Q: The target is [ribosomal protein bS18]-alanine N-acetyltransferase from Enterococcaceae: MFKESDIRFESAKVTDIYLLQETLKKVYGKSPWSYTIFWSEIIRKNVSVYLKTYYEESYIGFIGLRINGTDAHITSVAVLPRFQNLGAGWWMLKEAERVARSQELLTMSLEVKVSNKGAIHLYKKFGFYINGIKKAYYKENKEDAIDMTYVLEED

The starting binder is: ENYEVITEEVEVTQEDIDVLMKILKEDIENGDILEYTELDNPEEDDEEDVIGVFKAVFDNPSDDGSEIDKVELTGFYKKDGRIFIRDDTFKPQ

Structure prediction before any mutation:
Amino acid sequence: MFKESDIRFESAKVTDIYLLQETLKKVYGKSPWSYTIFWSEIIRKNVSVYLKTYYEESYIGFIGLRINGTDAHITSVAVLPRFQNLGAGWWMLKEAERVARSQELLTMSLEVKVSNKGAIHLYKKFGFYINGIKKAYYKENKEDAIDMTYVLEED
Amino acid sequence: ENYEVITEEVEVTQEDIDVLMKILKEDIENGDILEYTELDNPEEDDEEDVIGVFKAVFDNPSDDGSEIDKVELTGFYKKDGRIFIRDDTFKPQ
Repeated sequence: MFKESDIRFESAKVTDIYLLQETLKKVYGKSPWSYTIFWSEIIRKNVSVYLKTYYEESYIGFIGLRINGTDAHITSVAVLPRFQNLGAGWWMLKEAERVARSQELLTMSLEVKVSNKGAIHLYKKFGFYINGIKKAYYKENKEDAIDMTYVLEED
Repeated sequence: ENYEVITEEVEVTQEDIDVLMKILKEDIENGDILEYTELDNPEEDDEEDVIGVFKAVFDNPSDDGSEIDKVELTGFYKKDGRIFIRDDTFKPQ
């Protein structure tokens, strides 16, 4: 299992778009976004945070979030297959939490496929609770999404 | 068809634009971009120091084709050298 000290984060730049798209293809079988949509996401620095994740010198994935009012909406948590199930997702969520707290946000939110039991387990363990279900949310196969929220409490 | 439109304006660098122009060509070749247009005349309601505008429109259809996200990017150059992108994201109702 990865320790916190093993994991590094770096802000993505527009020159990383090919890497991010290839990451999503490897993790999900396809990328939902064209290169230009990624560009659009990355240049919106005030409301968008995309972090490349490294274990030592190796790129292992990325996490993306968008700030909507007082909510940090997680758009992507992607760990390359070779590095999955080693705890990287936990530390990526912790970094997203740190960013959200640094901007005085009140919640983190996300959608997850109902079939993705591993991710649901991670999010529940992290402290997300289920808000509801979005029916037929994923257009490819009409799969439902679970809508989850994590409340950022004061320390 | 009705759309929900989310609009943001962001200052960008020339490097950001250079990357955009490269990836636009690739998205067009892949069939992901519906149109690309350079505009010579700024819109009348733009700031007076605007000296050039370009616009790119691309479509990102859903897997099943039942819902289409469209994004319009409008870039404009200010006389003082600053560059801005207006991003209009359209979501069908």

A: All structures and changes in binding here are predictions, not measurements.

Q: What do E8→L and D16→F do to the starting binder, our first reference?

A: The variant is predicted to bind far worse. In the reference, E8 forms a salt bridge with target R44, while D16, in the first helix, lies against target W39 and hydrogen-bonds to it through the backbone. Leucine cannot keep that bridge, but the variant has no reliable placement, so its contacts are unknown.

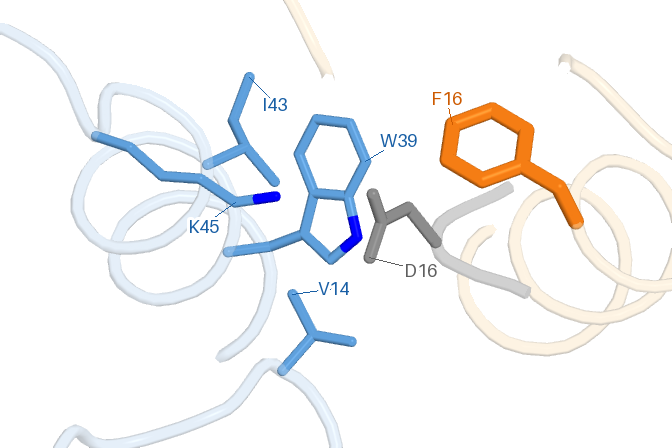
D16→F on the reference pose, old side chain gray and new orange, with target V14, W39 and I43 in blue. Each close-up shows one of several predicted models, with close polar atoms joined by dashes; the description keeps to bonds found in a majority of the models.

Q: What about V10→D with V12→Y?

A: That pair is expected to reduce affinity sharply. Both valines, in the first strand and following loop, touch target I43. No dependable complex emerges, but a charge and a bulky ring plausibly suit this hydrophobic contact poorly.

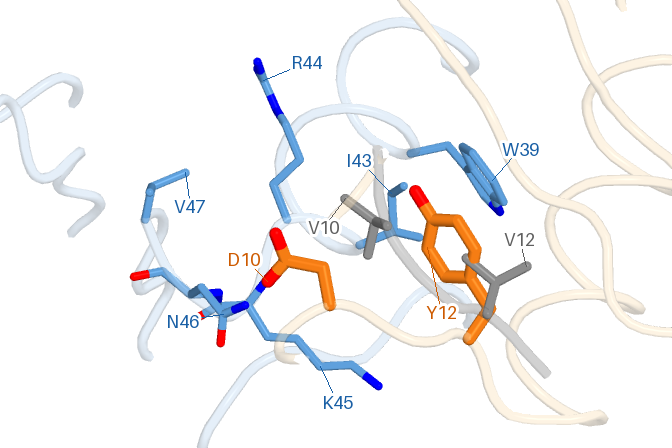
V10→D and V12→Y on the reference pose, near target W39, I43 and R44.

Q: And L24→Y with D32→G?

A: This is a much poorer predicted binder, with no clear docking position. Helix residue L24 only grazes target T36, and loop residue D32 rests against target S34. Tyrosine may crowd the site, or glycine may loosen the loop.

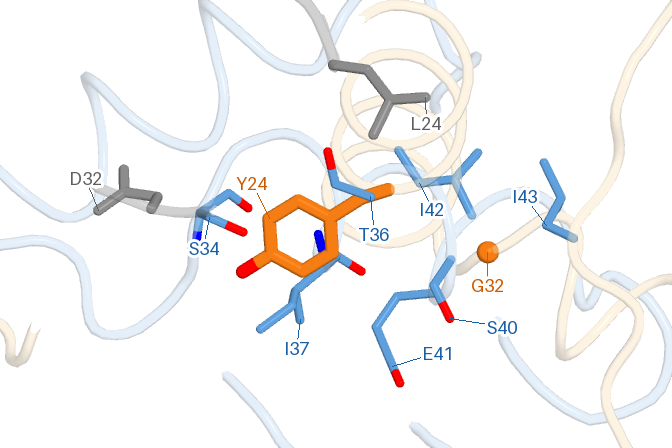
L24→Y and D32→G on the reference pose, near target S34 and T36.

Q: How do E26→Q and D27→L fare?

A: They are predicted to be severely damaging, leaving the binding geometry uncertain. In the reference helix, E26 hydrogen-bonds to target Y18, and D27 to target T36 and the backbone of Y35 and T36. Leucine's side chain cannot accept hydrogen bonds, a likely cost, though the substitutions come together.

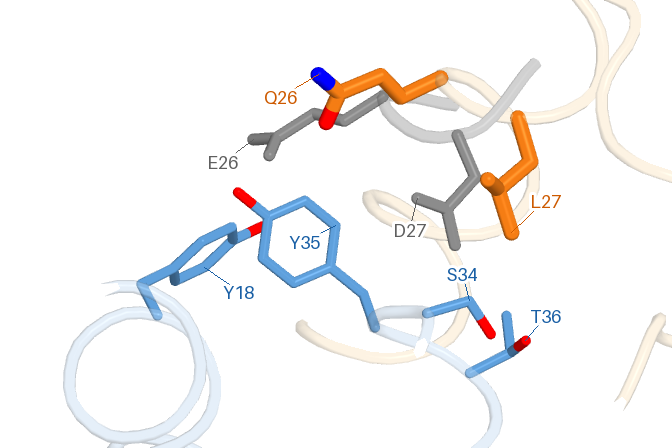
E26→Q and D27→L with target Y18, S34, Y35 and T36.

Q: What does E26→K do alone?

A: It is predicted to be tolerated, and the reference stays. Lysine loses the hydrogen bond to target Y18 but still lies along that ring and Y35. Elsewhere, binder D27 gains contact with target S34, and binder D87 loses its hydrogen bond to target S40. The bond to Y18 therefore seems dispensable.

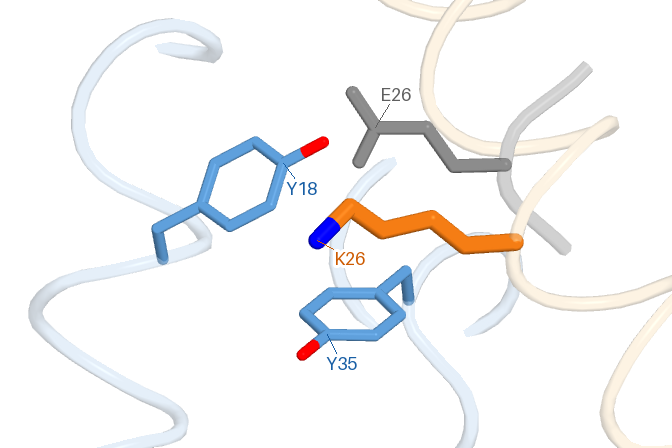
E26→K beside target Y18 and Y35.

Q: What happens with L20→I and L73→S?

A: The variant is predicted to bind worse. Helix position 20 keeps target W39 and adds T36, but serine at 73, in the fourth strand, gives up leucine's contact with W39. Binder N60, I85 and D87 also lose contacts. Reduced hydrophobic cover around the tryptophan may be responsible.

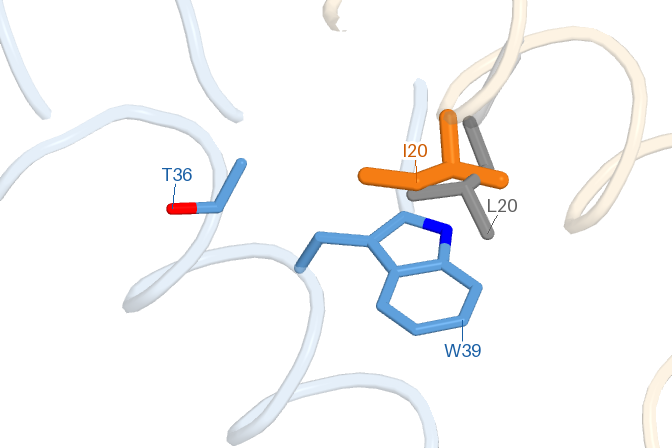
L20→I beside target T36 and W39.

Q: And E67→K with I85→V?

A: Affinity is expected to fall. Loop position 67 loses a marginal contact with target K139. Valine at 85, in the fifth strand, still meets target W39 and I43, but binder E8 loses its salt bridge, and binder D16 and F58 lose some packing. The shorter side chain or the reversed charge might shift the fit.

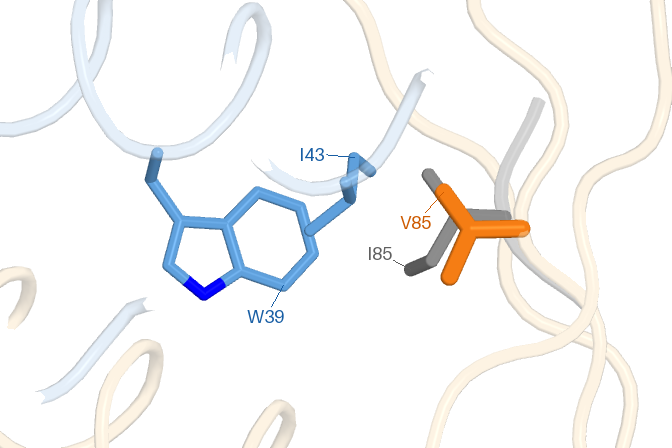
I85→V beside target W39 and I43.

Q: What about A56→V?

A: It is predicted to bind better and becomes the reference. Neither residue at this third-strand position steadily touches the target, so direct contacts don't explain the gain. Binder I17 now reaches target W39, perhaps because the larger, strand-favoring valine adjusts the binder's internal packing.

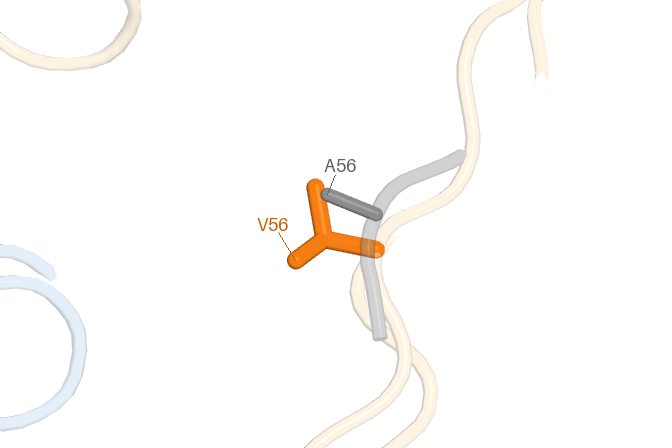
A56→V, with no target residue close enough to draw.

Q: With V56 in place, what do D63→E and E67→Q do?

A: Predicted binding is about the same, so neither is kept. Loop position 63 trades a backbone hydrogen bond to target Y137 for contact with target T75, while 67 has no steady partner. Binder I33 and L73 gain contacts, possibly offsetting the loss of E8's salt bridges and binder I17's contact with target W39.

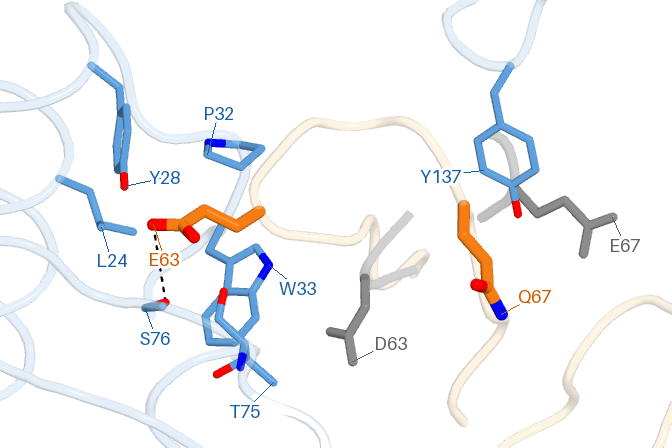
D63→E and E67→Q near target W33, T75 and Y137, with the reference laid onto the new pose.

Q: How about E8→W with D27→I?

A: This variant is predicted to bind far worse and cannot be placed reliably. In the reference, E8 pairs with target R44 and R66, and D27 hydrogen-bonds to target Y35 and T36. Neither replacement can reproduce that carboxylate chemistry, and either loss could matter.

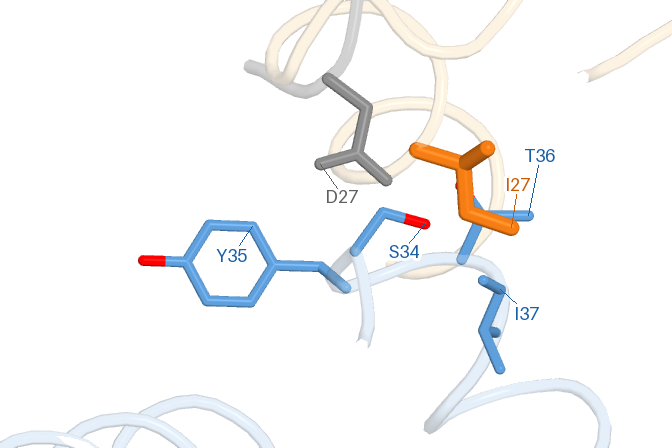
D27→I on the reference pose, near target S34, Y35 and T36.

Q: And L24→M with L73→H?

A: A large drop in affinity is expected, with no trustworthy bound arrangement. L24 only brushes target T36, whereas L73 sits against target W39. Polar histidine may suit that hydrophobic spot badly, though methionine could contribute.

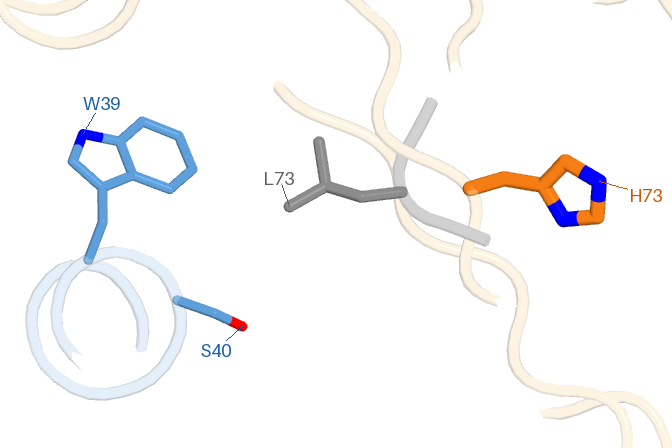
L73→H on the reference pose, near target W39 and S40.

Q: What comes of E8→R and N60→K?

A: Together they are predicted to be advantageous, and both enter the reference. Lysine at 60, in the third strand, keeps contact with target I37 and adds a salt bridge to target E41. Binder D63 now pairs with target R66, and binder I33 meets target T36. These gains apparently outweigh the costs: position 8 loses its bridges, binder D87 loses a hydrogen bond, and both new positive charges sit near target arginines.

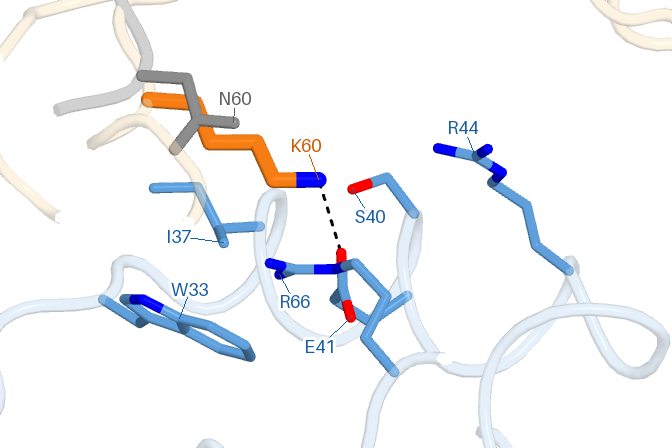
N60→K among target I37, E41, R44 and R66.

Q: What about V19→L with E26→W?

A: The result is a far poorer predicted binder whose position is unresolved. In the reference helix, V19 touches target V14, and E26 lies against target Y18 and Y35. Both replacements are larger, so crowding is possible. Position 26 accepts flexible lysine, but a rigid indole may be harder to fit.

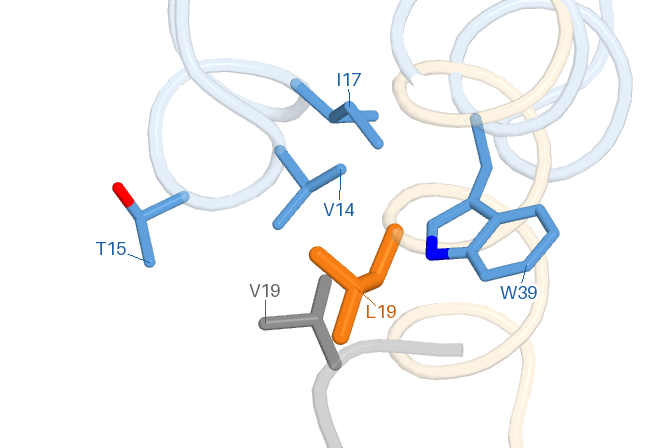
V19→L on the reference pose, near target V14, T15 and W39.

Q: And I33→D with I68→K?

A: They are predicted to be tolerated, without displacing the reference. Loop position 33 loses its contact with target T36, which suggests that contact is minor. Strand position 68 skims target K139 before and after.

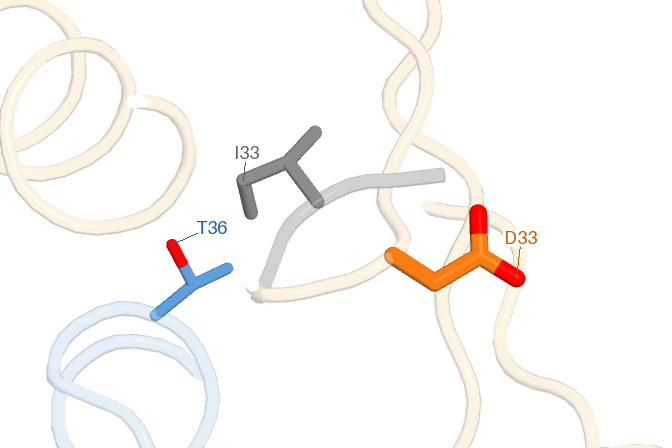
I33→D beside target T36.

Q: How do R8→E and D87→I fare?

A: They are expected to enhance affinity, and both carry forward. Restoring E8 replaces a like-charge encounter with target R44 by a salt bridge. In the fifth strand, isoleucine settles against that same arginine, which D87 hardly reaches. Binder K60 also gains packing with target E41, while binder D63 loses a backbone hydrogen bond to target H73. Arginine offers both a charged tip and a nonpolar stem, so either substitution could help.

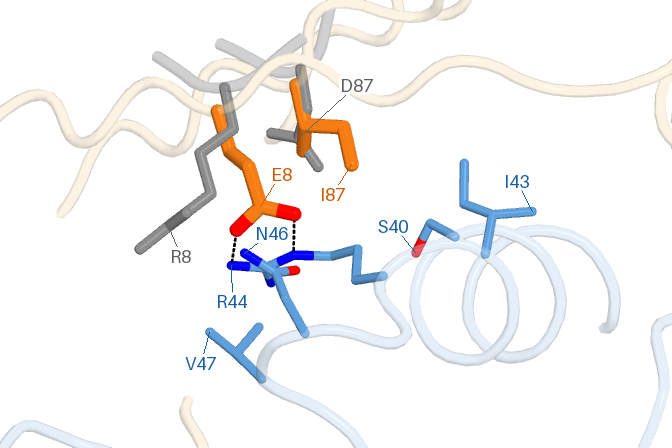
R8→E and D87→I near target S40, I43 and R44.

Q: What does E15→Q do?

A: Predicted affinity is essentially unchanged, and the reference keeps E15. Either side chain at this helix position only grazes target T15, so the charge seems unimportant.

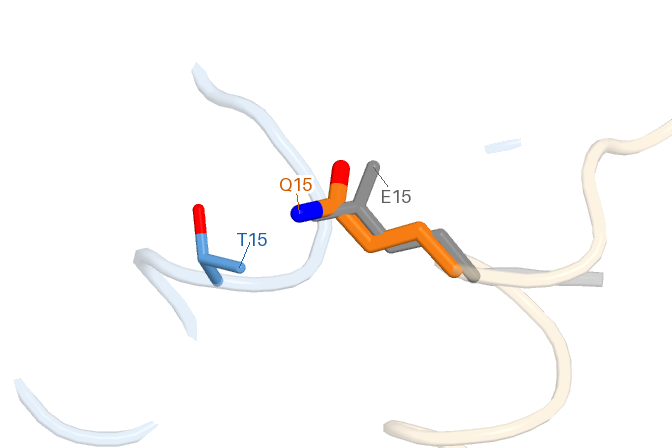
E15→Q beside target T15.

Q: And K60→D with L73→F?

A: The pair is predicted to be damaging. Aspartate gives up target I37 and E41 and pairs with target R66, which loses its bridge to binder D63. Phenylalanine keeps target W39 and S40 and adds T36. Binder V12, E15 and D16 gain contacts, while I33 and I85 lose some. The lost charge pairs may outweigh the additions, or the ring may disturb the fit.

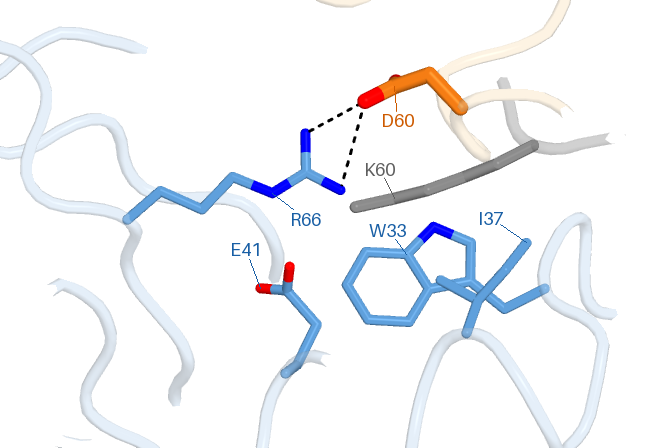
K60→D among target W33, I37, E41 and R66.

Q: What about K22→M with I85→W?

A: This variant is predicted to bind worse. Helix position 22 remains at the fringe of target Y18. Tryptophan at 85 keeps target W39 but loses I43, suggesting that isoleucine's shape spans the two better.

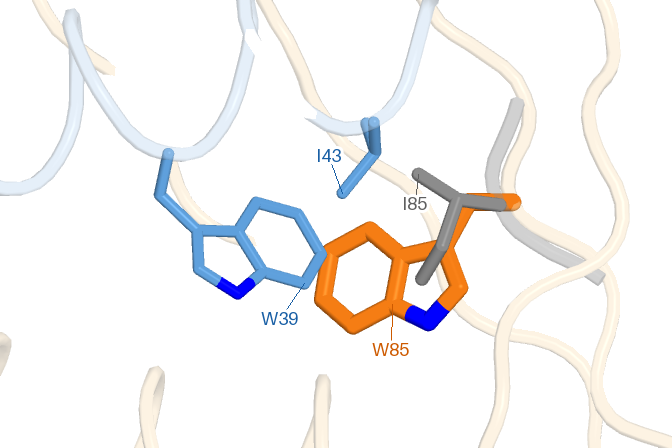
I85→W beside target W39 and I43.

Q: Which design comes out best overall?

A: The one carrying A56→V, N60→K and D87→I, predicted to bind far better than the start, with a confidently modelled interface: ENYEVITEEVEVTQEDIDVLMKILKEDIENGDILEYTELDNPEEDDEEDVIGVFKVVFDKPSDDGSEIDKVELTGFYKKDGRIFIRIDTFKPQ

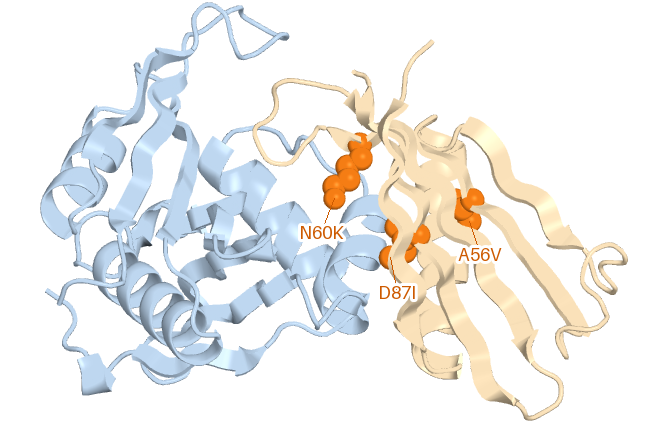
The final complex, target pale blue and binder pale orange, with side chains that differ from the start as orange spheres.

Q: What does this target want from a binder?

A: The predictions favor hydrophobic side chains around target W39 and I43, supplied by binder V12, L20, I23, L73 and I85, with binder F58 against target T36 and I37. They also favor aspartate at 27 for hydrogen bonds to target Y35 and T36, and valine at 56, away from direct contact. Binder E8, K60 and D63 complement the charges of target R44, E41 and R66, respectively, and binder I87 adds nonpolar contact with R44.

They disfavor hydrophobic replacements at binder positions 8 and 27, polar ones at 10 and 73, extra bulk at 12, 16 and 19, and resizing I85. Those warnings all rest on paired substitutions, so individual blame is uncertain. Binder positions 15, 33 and 68 appear more permissive.